Designing a minibinder against a DUF4188 domain-containing protein

The surface this binder covers on its target, a DUF4188 domain-containing protein, is made of a helical stretch, the loop leading into it, and neighbouring strands and their connecting loop. All structures and binding outcomes here are computed predictions, and none was measured.

Target sequence: MAKIEAGRFAGTMEGEFVVFVIGMRINNLLAVNKWLPVSRAMPRMLQELFRQPELGLLHAELFMNLADRNVMTLQYWRSYYQLHAYAHARDKEHLPAWAAFNKAARGNTAVGVYHESYLQKPGSYETVYVNMPQFGLAKAGAMVPAVGSMKDAAERLRASGVAPGGS

Starting binder, 63 residues: MLERIKEIIKALSGGDPEVEKLGYRVYEESRKVGFSDEDTELTVKIAAIFYRPERIADKEFNN

Modelled complex:
């Protein structure tokens, strides 16, 4: 249930974190044996990660570009090491969703897969949200008013990773 | 299950015969590869949602 937070806010997160974008494009809708295992792995993975926060996922947002048959999640991870460890877990799950993505794309064009990893540290980002529910980094970390000096993007960038007066 | 697949296709296609045809072909491919009833239903739903027939370019603006 989304509550709209009226006004201007910024998101912040203590310390380092990873922004991880991962998605798939269904290039051939009839190749169901190629794309369905990938499509089913993502929700199961996310449910597992939300139930076990010690694995490193802080928050995820799901996006779909219907015109392009592209499904993407924007994920916030505590660390790159945890993200990498989950992708290569050998005891619990055979392969996480992104390993399945790579396998499905091999040797054919029926499924496209992609990911991007951006390692962030204090001072490397700035955010603003106006009349939004708590969203993105503000949900993965914390949401703070973007007032006073925080109205300026350069100040938000310098202040990233530190609450602007103590929370 | 086939009756549920027909209902899903009808609901998601909006009467578009190309979406309907695609939905049934996805159903057939899913049965061929041995998907469960649940996975078959999911493939049909996904295909119907993501099917975007190429829109004919607006010929009035191009001519």
């Amino acid at each position: 249930m989304a509550k709209i937070e009226a006004g201007r806010f910024a998101g912040t997160m203590e310390g380092e974190f990873v922004v991880f974008v991962i998605g798939m494009r269904i290039n051939n809708l009839l190749a169901v044996n190629k794309w369905l295992p990938v499509s089913r792995a993502m929700p199961r993975m996310l449910q597992e990660l939300f139930r076990q926060p010690e694995l490193g996922l802080l928050h995820a947002e799901l996006f779909m570009n219907l015109a392009d048959r592209n499904v993407m999640t924007l994920q916030y991870w505590r660390s790159y090491y945890q993200l990498h460890a989950y992708a290569h877990a050998r005891d619990k799950e055979h392969l996480p969703a992104w390993a399945a993505f790579n396998k499905a794309a091999r040797g054919n064009t029926a499924v496209g897969v992609y990911h991007e990893s951006y390692l962030q540290k204090p001072g490397s980002y700035e955010t603003v949200y106006v009349n939004m529910p708590q969203f993105g980094l503000a949900k993965a970390g914390a949401m703070v008013p973007a007032v006073g000096s925080m109205k300026d993007a350069a100040e938000r960038l310098r202040a990233s990773g530190v609450a602007p007066g103590g929370s | 299950m086939l009756e549920r697949i027909k209902e899903i296709i009808k609901a998601l296609s909006g009467g578009d015969p190309e979406v309907e045809k695609l939905g049934y072909r996805v159903y057939e491919e899913s049965r061929k590869v041995g998907f469960s009833d649940e996975d078959t239903e999911l493939t049909v739903k996904i295909a119907a949602i993501f099917y975007r027939p190429e829109r004919i370019a607006d010929k009035e603006f191009n001519n």

Each trial modifies the best design so far, called the reference, and is judged against it. Target residues are always labelled as such; all others belong to the binder.

1. The variant with isoleucine in place of both Phe35 and Phe50 is predicted to bind far worse than the reference. Phe35, in a loop, lies against target Val32, Asn33 and Leu36, while Phe50 in helix 3 covers target Ile26, Met64, Leu66, Arg69 and Val71. The variant has no reliable placement. Isoleucine may lack the reach of these rings, though either substitution could be responsible.

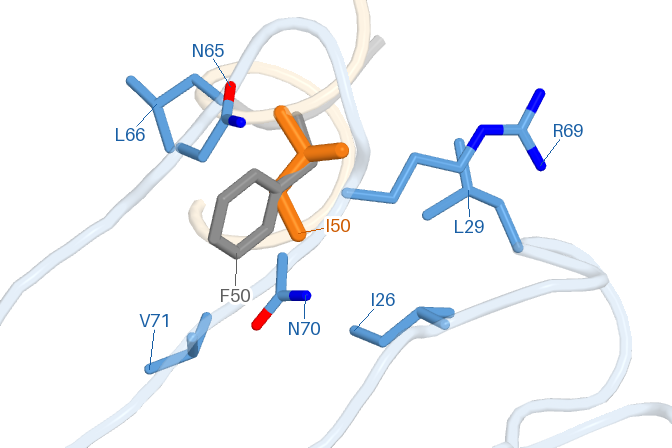
Isoleucine in place of Phe50, with the old side chain gray, the new one orange, and target residues including Ile26, Leu66 and Arg69 blue. In every panel, a dashed line is a polar contact in that particular model; only those that persist from model to model count as bonds in the text.

2. For tyrosine in place of Val26 and isoleucine in place of Glu29, the prediction is severely impaired binding. Both original residues, in helix 2, only graze the target around Leu30 and Val32. There may be too little room for tyrosine, but no dependable complex emerges to confirm it.

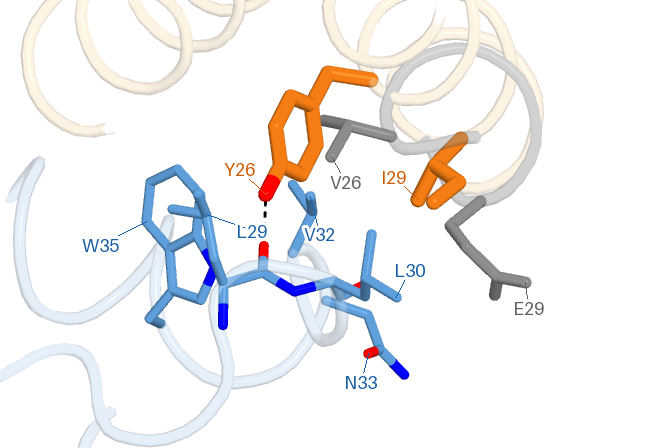
Tyrosine in place of Val26 and isoleucine in place of Glu29, near target Leu29, Leu30 and Val32.

3. The computed effect of isoleucine in place of Val26, phenylalanine in place of Leu42 and glutamine in place of Tyr51 is reduced binding. In the reference, Val26 skims the target, Leu42 meets target Leu36 and Arg40, and Tyr51 covers target Leu29. Glutamine may cover that leucine poorly, though the new contacts are uncertain.

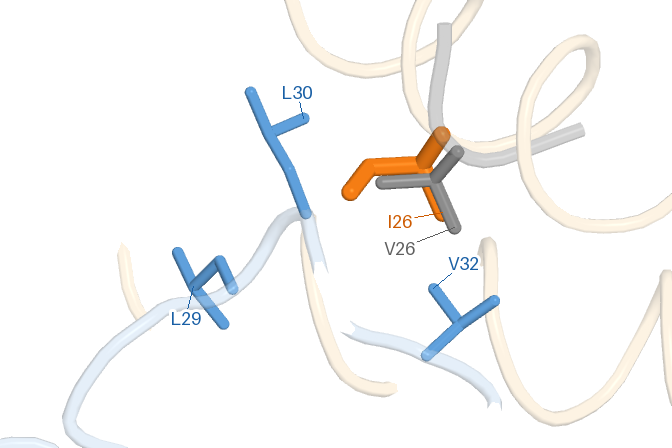
Isoleucine in place of Val26, near target Leu29, Leu30 and Val32.

4. Next come glycine in place of Asp39, lysine in place of Leu42 and methionine in place of Tyr51, predicted to reduce binding. This removes the aspartate paired with target Arg40 and the ring on target Leu29. Lysine could also repel that arginine, but the binder's position is unresolved.

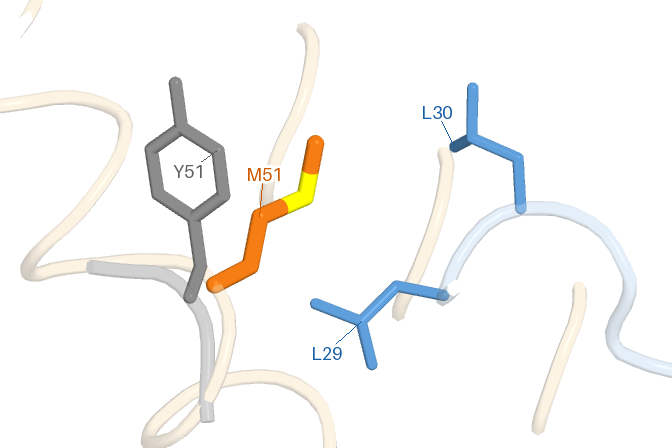
Methionine in place of Tyr51, near target Leu29 and Leu30.

5. Serine in place of Thr43 is classed as enhancing predicted affinity. Threonine, in helix 3, touches target Val32, Trp35 and Leu36; serine keeps the contacts with target Val32 and Trp35. Dropping a methyl group may ease a tight fit, and removing the branch may suit the helix. This design becomes the reference.

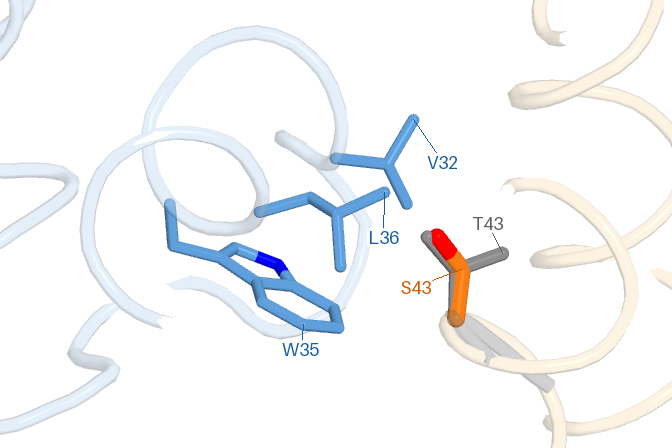
Serine in place of Thr43, near target Val32, Trp35 and Leu36.

6. With aspartate in place of Val33 and leucine in place of Phe50, the modelled binder looks far worse. Val33 contacts target Asn33, and Phe50 spans the patch around target Ile26 and Leu66. No convincing arrangement is found, and either the added charge or the lost ring could be why.

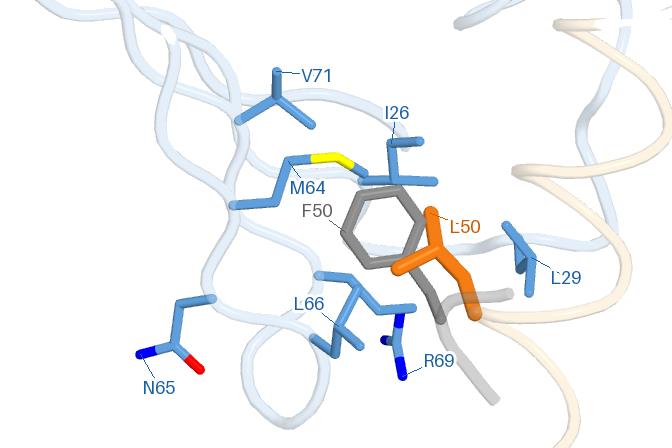
Leucine in place of Phe50, near target Ile26, Met64, Leu66 and Arg69.

7. For alanine in place of Glu60, the prediction is essentially unaltered binding. Neither side chain makes lasting contact with the target from this end of helix 3, which probably explains the indifference. Glu60 stays.

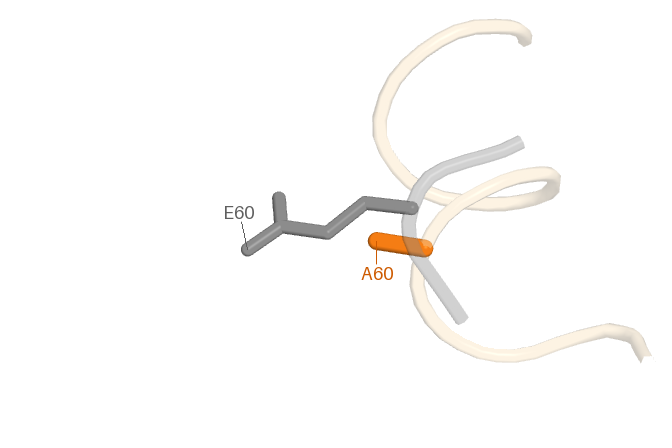
Alanine in place of Glu60, with no target residue close enough to draw.

8. The computed effect of tryptophan in place of Asp39 is a large reduction in binding. Aspartate touches target Leu36 and forms a salt bridge with target Arg40, whereas tryptophan lies against target Arg40 and Pro43. The binder shifts, gaining contacts through Val26 and Glu29 but losing some through Arg25, Val33 and Phe35. The bulky ring appears to lever it out of position.

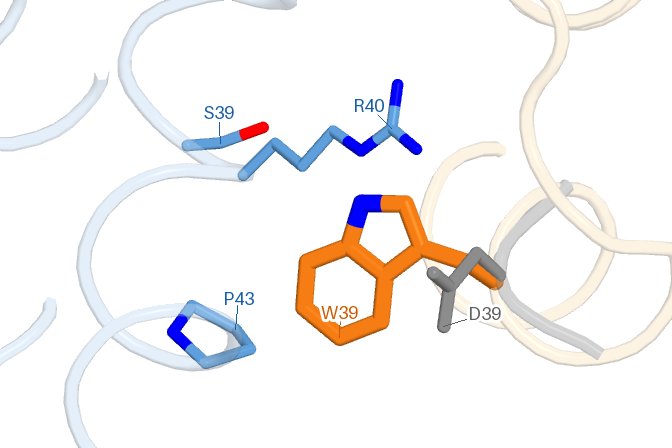
Tryptophan in place of Asp39, near target Ser39, Arg40 and Pro43, with the old binder laid onto the new pose.

9. Isoleucine in place of Arg25 and tyrosine in place of Glu29 are predicted to reduce binding sharply. Arg25 rests on target Leu30, which Glu29 only brushes. Isoleucine may not reach as far as arginine, or tyrosine may crowd the site; the modelled complex is too uncertain to tell.

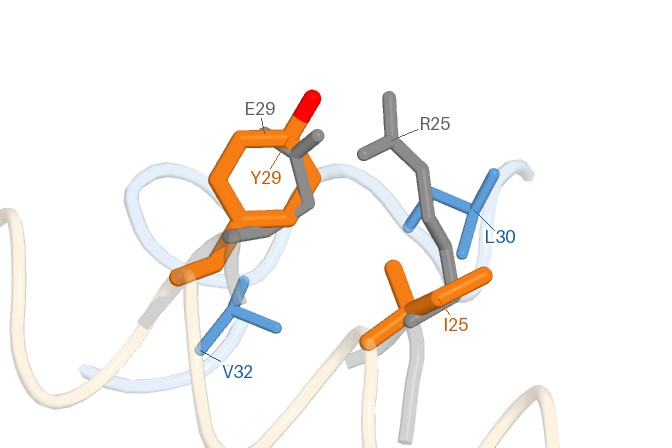
Isoleucine in place of Arg25 and tyrosine in place of Glu29, near target Leu30 and Val32.

10. Methionine in place of Tyr24, with alanine in place of both Asp39 and Pro53, counts as enhancing predicted affinity. Position 24 has no steady target contact either way, and position 53 still touches target Leu66. Ala39 gives up the salt bridge and only grazes target Leu36 and Arg40, while Phe50 loses target Met64. These contacts do not explain the gain, although replacing proline might steady helix 3. All three substitutions carry forward.

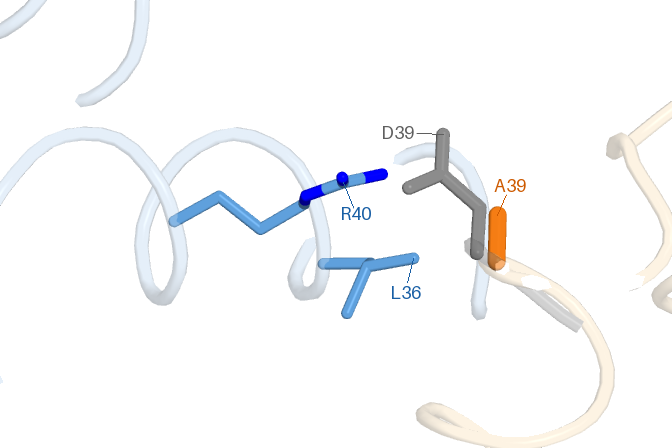
Alanine in place of Asp39, near target Leu36 and Arg40.

11. The variant with phenylalanine in place of Ala39 and tryptophan in place of Ala47 is modelled as a far worse binder. Ala47 sits against target Leu29, and Ala39 lies near target Leu36 and Arg40. The variant cannot be placed reliably, plausibly because large rings do not fit where methyl groups do.

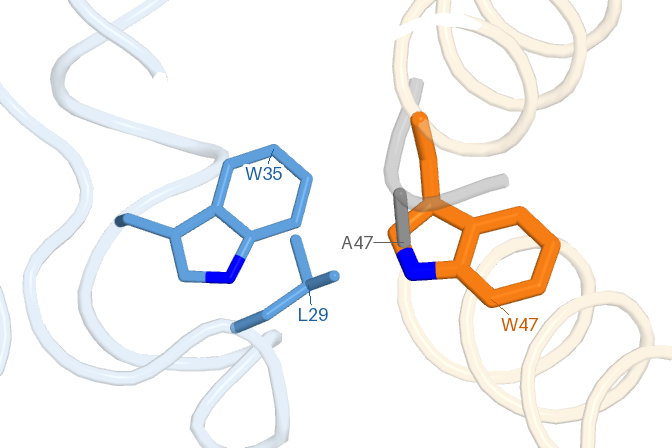
Tryptophan in place of Ala47, near target Leu29 and Trp35.

12. For arginine in place of Leu22 and aspartate in place of Glu29, the prediction is greatly impaired binding. In the current reference, Leu22 contacts target Leu29 and Glu29 contacts target Leu30. The new geometry is unclear, but bringing charge closer to these leucines is probably costly.

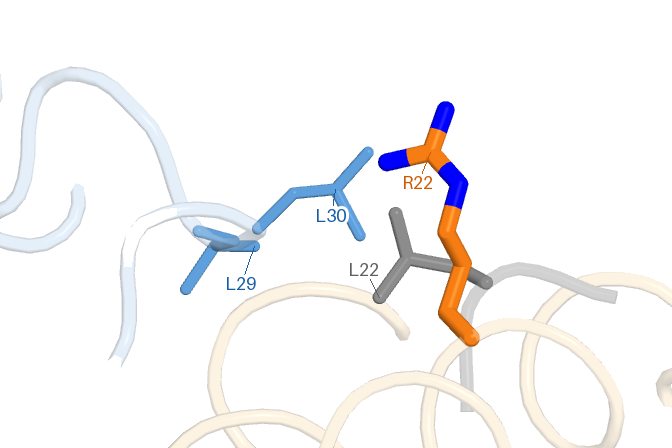
Arginine in place of Leu22, near target Leu29 and Leu30.

13. The expected effect of phenylalanine in place of Glu29 and arginine in place of Tyr51 is a steep drop in binding. The original residues cover target Leu30 and Leu29 respectively, and no trustworthy placement survives their replacement. Arginine may be a poor substitute for an aromatic ring here, though its effect is not isolated.

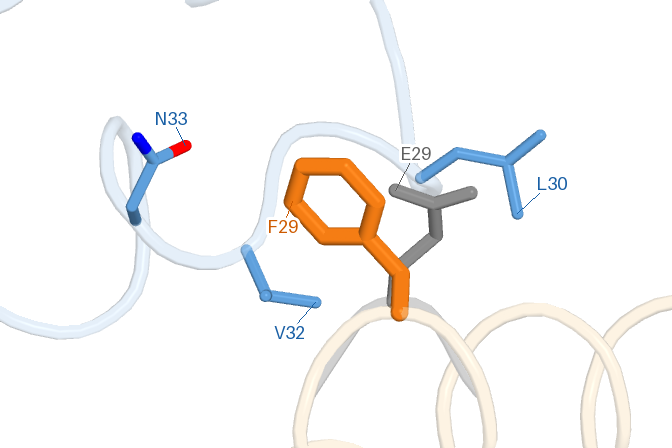
Phenylalanine in place of Glu29, near target Leu30, Val32 and Asn33, with the variant laid onto the earlier pose.

14. Glutamine in place of Glu20, arginine in place of Glu29 and aspartate in place of Ala39 are predicted to leave binding about the same. Position 20 stays out of the interface, and Arg29 only brushes target Leu30, which Leu22 now contacts. Asp39 regains target Leu36 and the salt bridge to target Arg40, with no net benefit in this combination. The reference stands.

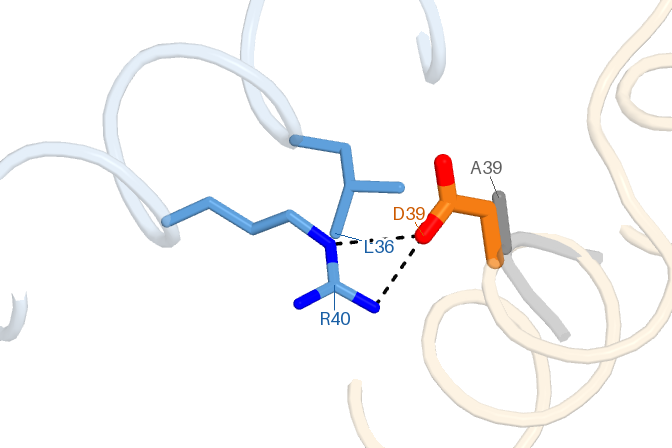
Aspartate in place of Ala39, near target Leu36 and Arg40.

15. Methionine in place of Ala39 with valine in place of Phe50 is classed as strongly reducing predicted affinity. The binder sits differently, with Met39 grazing target Pro43 instead of target Leu36 and Arg40. Val50 keeps target Leu66 but loses target Ile26 and Arg69. Added bulk at one site and lost reach at the other may both contribute.

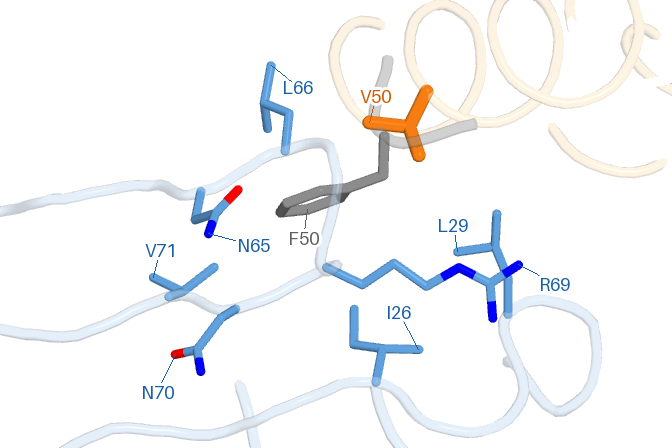
Valine in place of Phe50, near target Ile26, Leu66 and Arg69.

16. With alanine in place of Val26, leucine in place of Phe35 and threonine in place of Glu54, the modelled binder looks far worse. Position 26 remains marginal, and Leu35 keeps target Leu36 but loses target Val32 and Asn33. Glu54 touches target Ala67 and forms a salt bridge with target Arg69; Thr54 instead hydrogen bonds to that alanine's backbone and to the arginine. Phe50 and Ala53 gain contacts, but Glu38 and Leu42 both let go of target Arg40, suggesting a looser hold on the target helix.

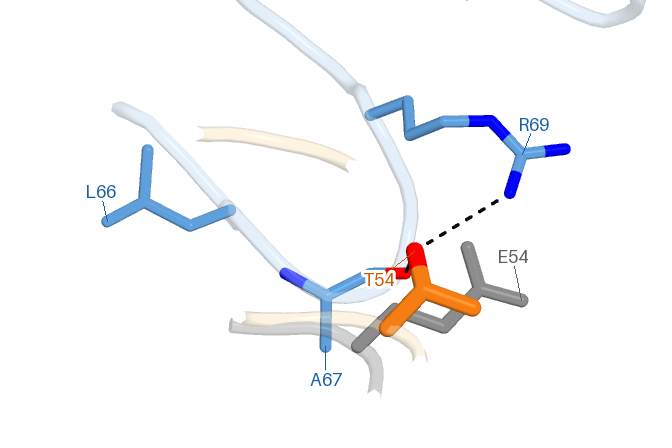
Threonine in place of Glu54, near target Leu66, Ala67 and Arg69.

17. For glutamate in place of Leu42 and leucine in place of Phe61, the prediction is improved binding. Glu42 preserves leucine's contacts with target Leu36 and Arg40 and adds a salt bridge to that arginine. Position 61 has no steady target contact, and Leu22 loses target Leu29. The new charge pair is a plausible cause, though it is not tested alone. Both substitutions carry forward.

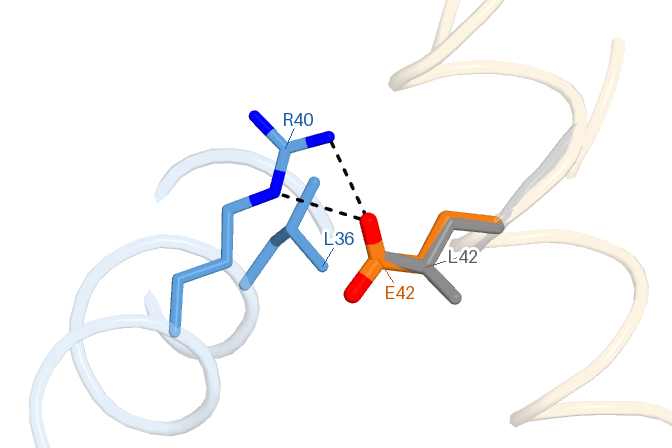
Glutamate in place of Leu42, near target Leu36 and Arg40.

18. The computed effect of leucine in place of Ala39, isoleucine in place of Ser43 and methionine in place of Ile46 is a large loss of binding. Leu39 meets target Arg40 and Pro43, Ile43 trades target Val32 for Leu36, and Met46 extends beyond target Trp35 to target Met64 and Val71. The binder shifts: Arg25 and Val26 gain target Val32, Phe35 loses it, and Val33 leaves target Asn33. As in trial 8, extra bulk seems to displace the binder.

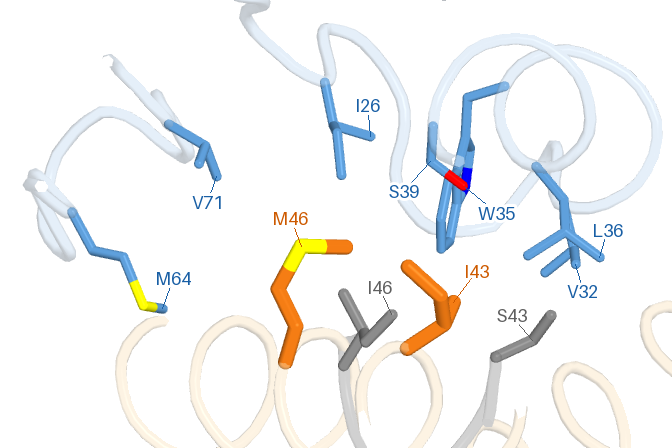
Methionine in place of Ile46 and isoleucine in place of Ser43, near target Trp35, Leu36, Met64 and Val71.

19. Arginine in place of Glu42, glycine in place of Ala47 and aspartate in place of Phe50 are predicted to reduce binding drastically. The original side chains engage target Arg40, Leu29 and the patch around target Leu66, respectively. No credible complex results. Charge repulsion, a more flexible helix and an acid facing nonpolar surface are all possible causes.

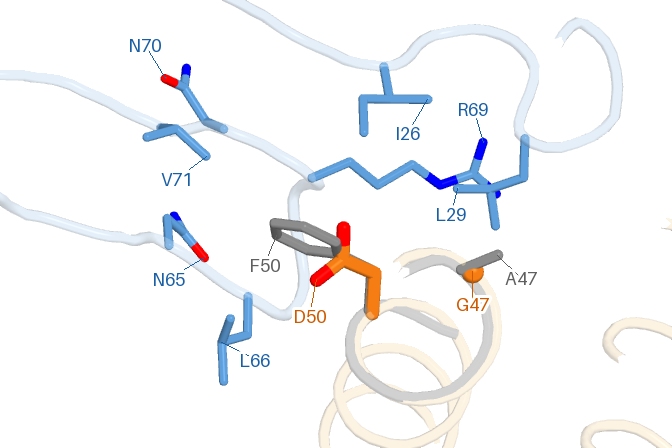
Aspartate in place of Phe50 and glycine in place of Ala47, near target Ile26, Leu29 and Leu66, with the variant laid onto the earlier pose.

The best design comes from trial 17. It carries Met24, Ala39, Glu42, Ser43, Ala53 and Leu61, and is predicted to bind far better than the start, with a confidently modelled interface.

Final sequence: MLERIKEIIKALSGGDPEVEKLGMRVYEESRKVGFSDEATEESVKIAAIFYRAERIADKELNN

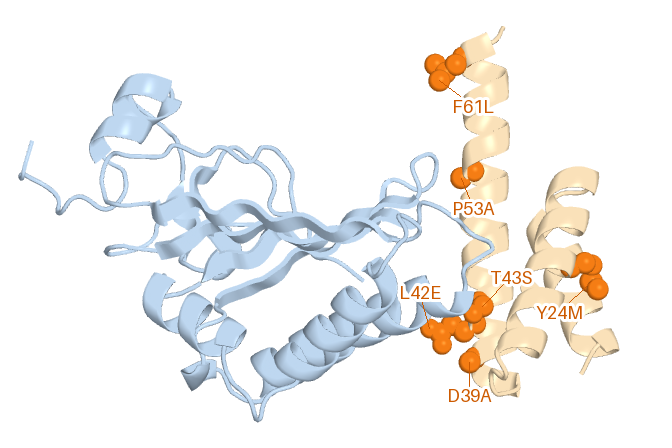
The final complex, with the target pale blue, the binder pale orange and side chains that differ from the start as orange spheres.

The predictions favor aromatic rings at Phe35, against target Val32, Asn33 and Leu36, and at Phe50, against target Ile26, Leu66 and Arg69. They also favor keeping Ile46 on target Trp35, Ala47 and Tyr51 on target Leu29, Arg25 on target Leu30 and Val33 on target Asn33, with glutamates at 42 and 54 pairing with target Arg40 and Arg69. These positions change only in combinations, so their individual importance is inferred.

The most direct evidence concerns size along helix 3, where the predictions prefer serine to threonine at 43 and strongly disfavor tryptophan at 39, a position that accepts alanine or aspartate. They argue against bulk at 39, 43 or 47, aromatic rings at 26 or 29, a positive charge at 42, and shrinking either interface phenylalanine.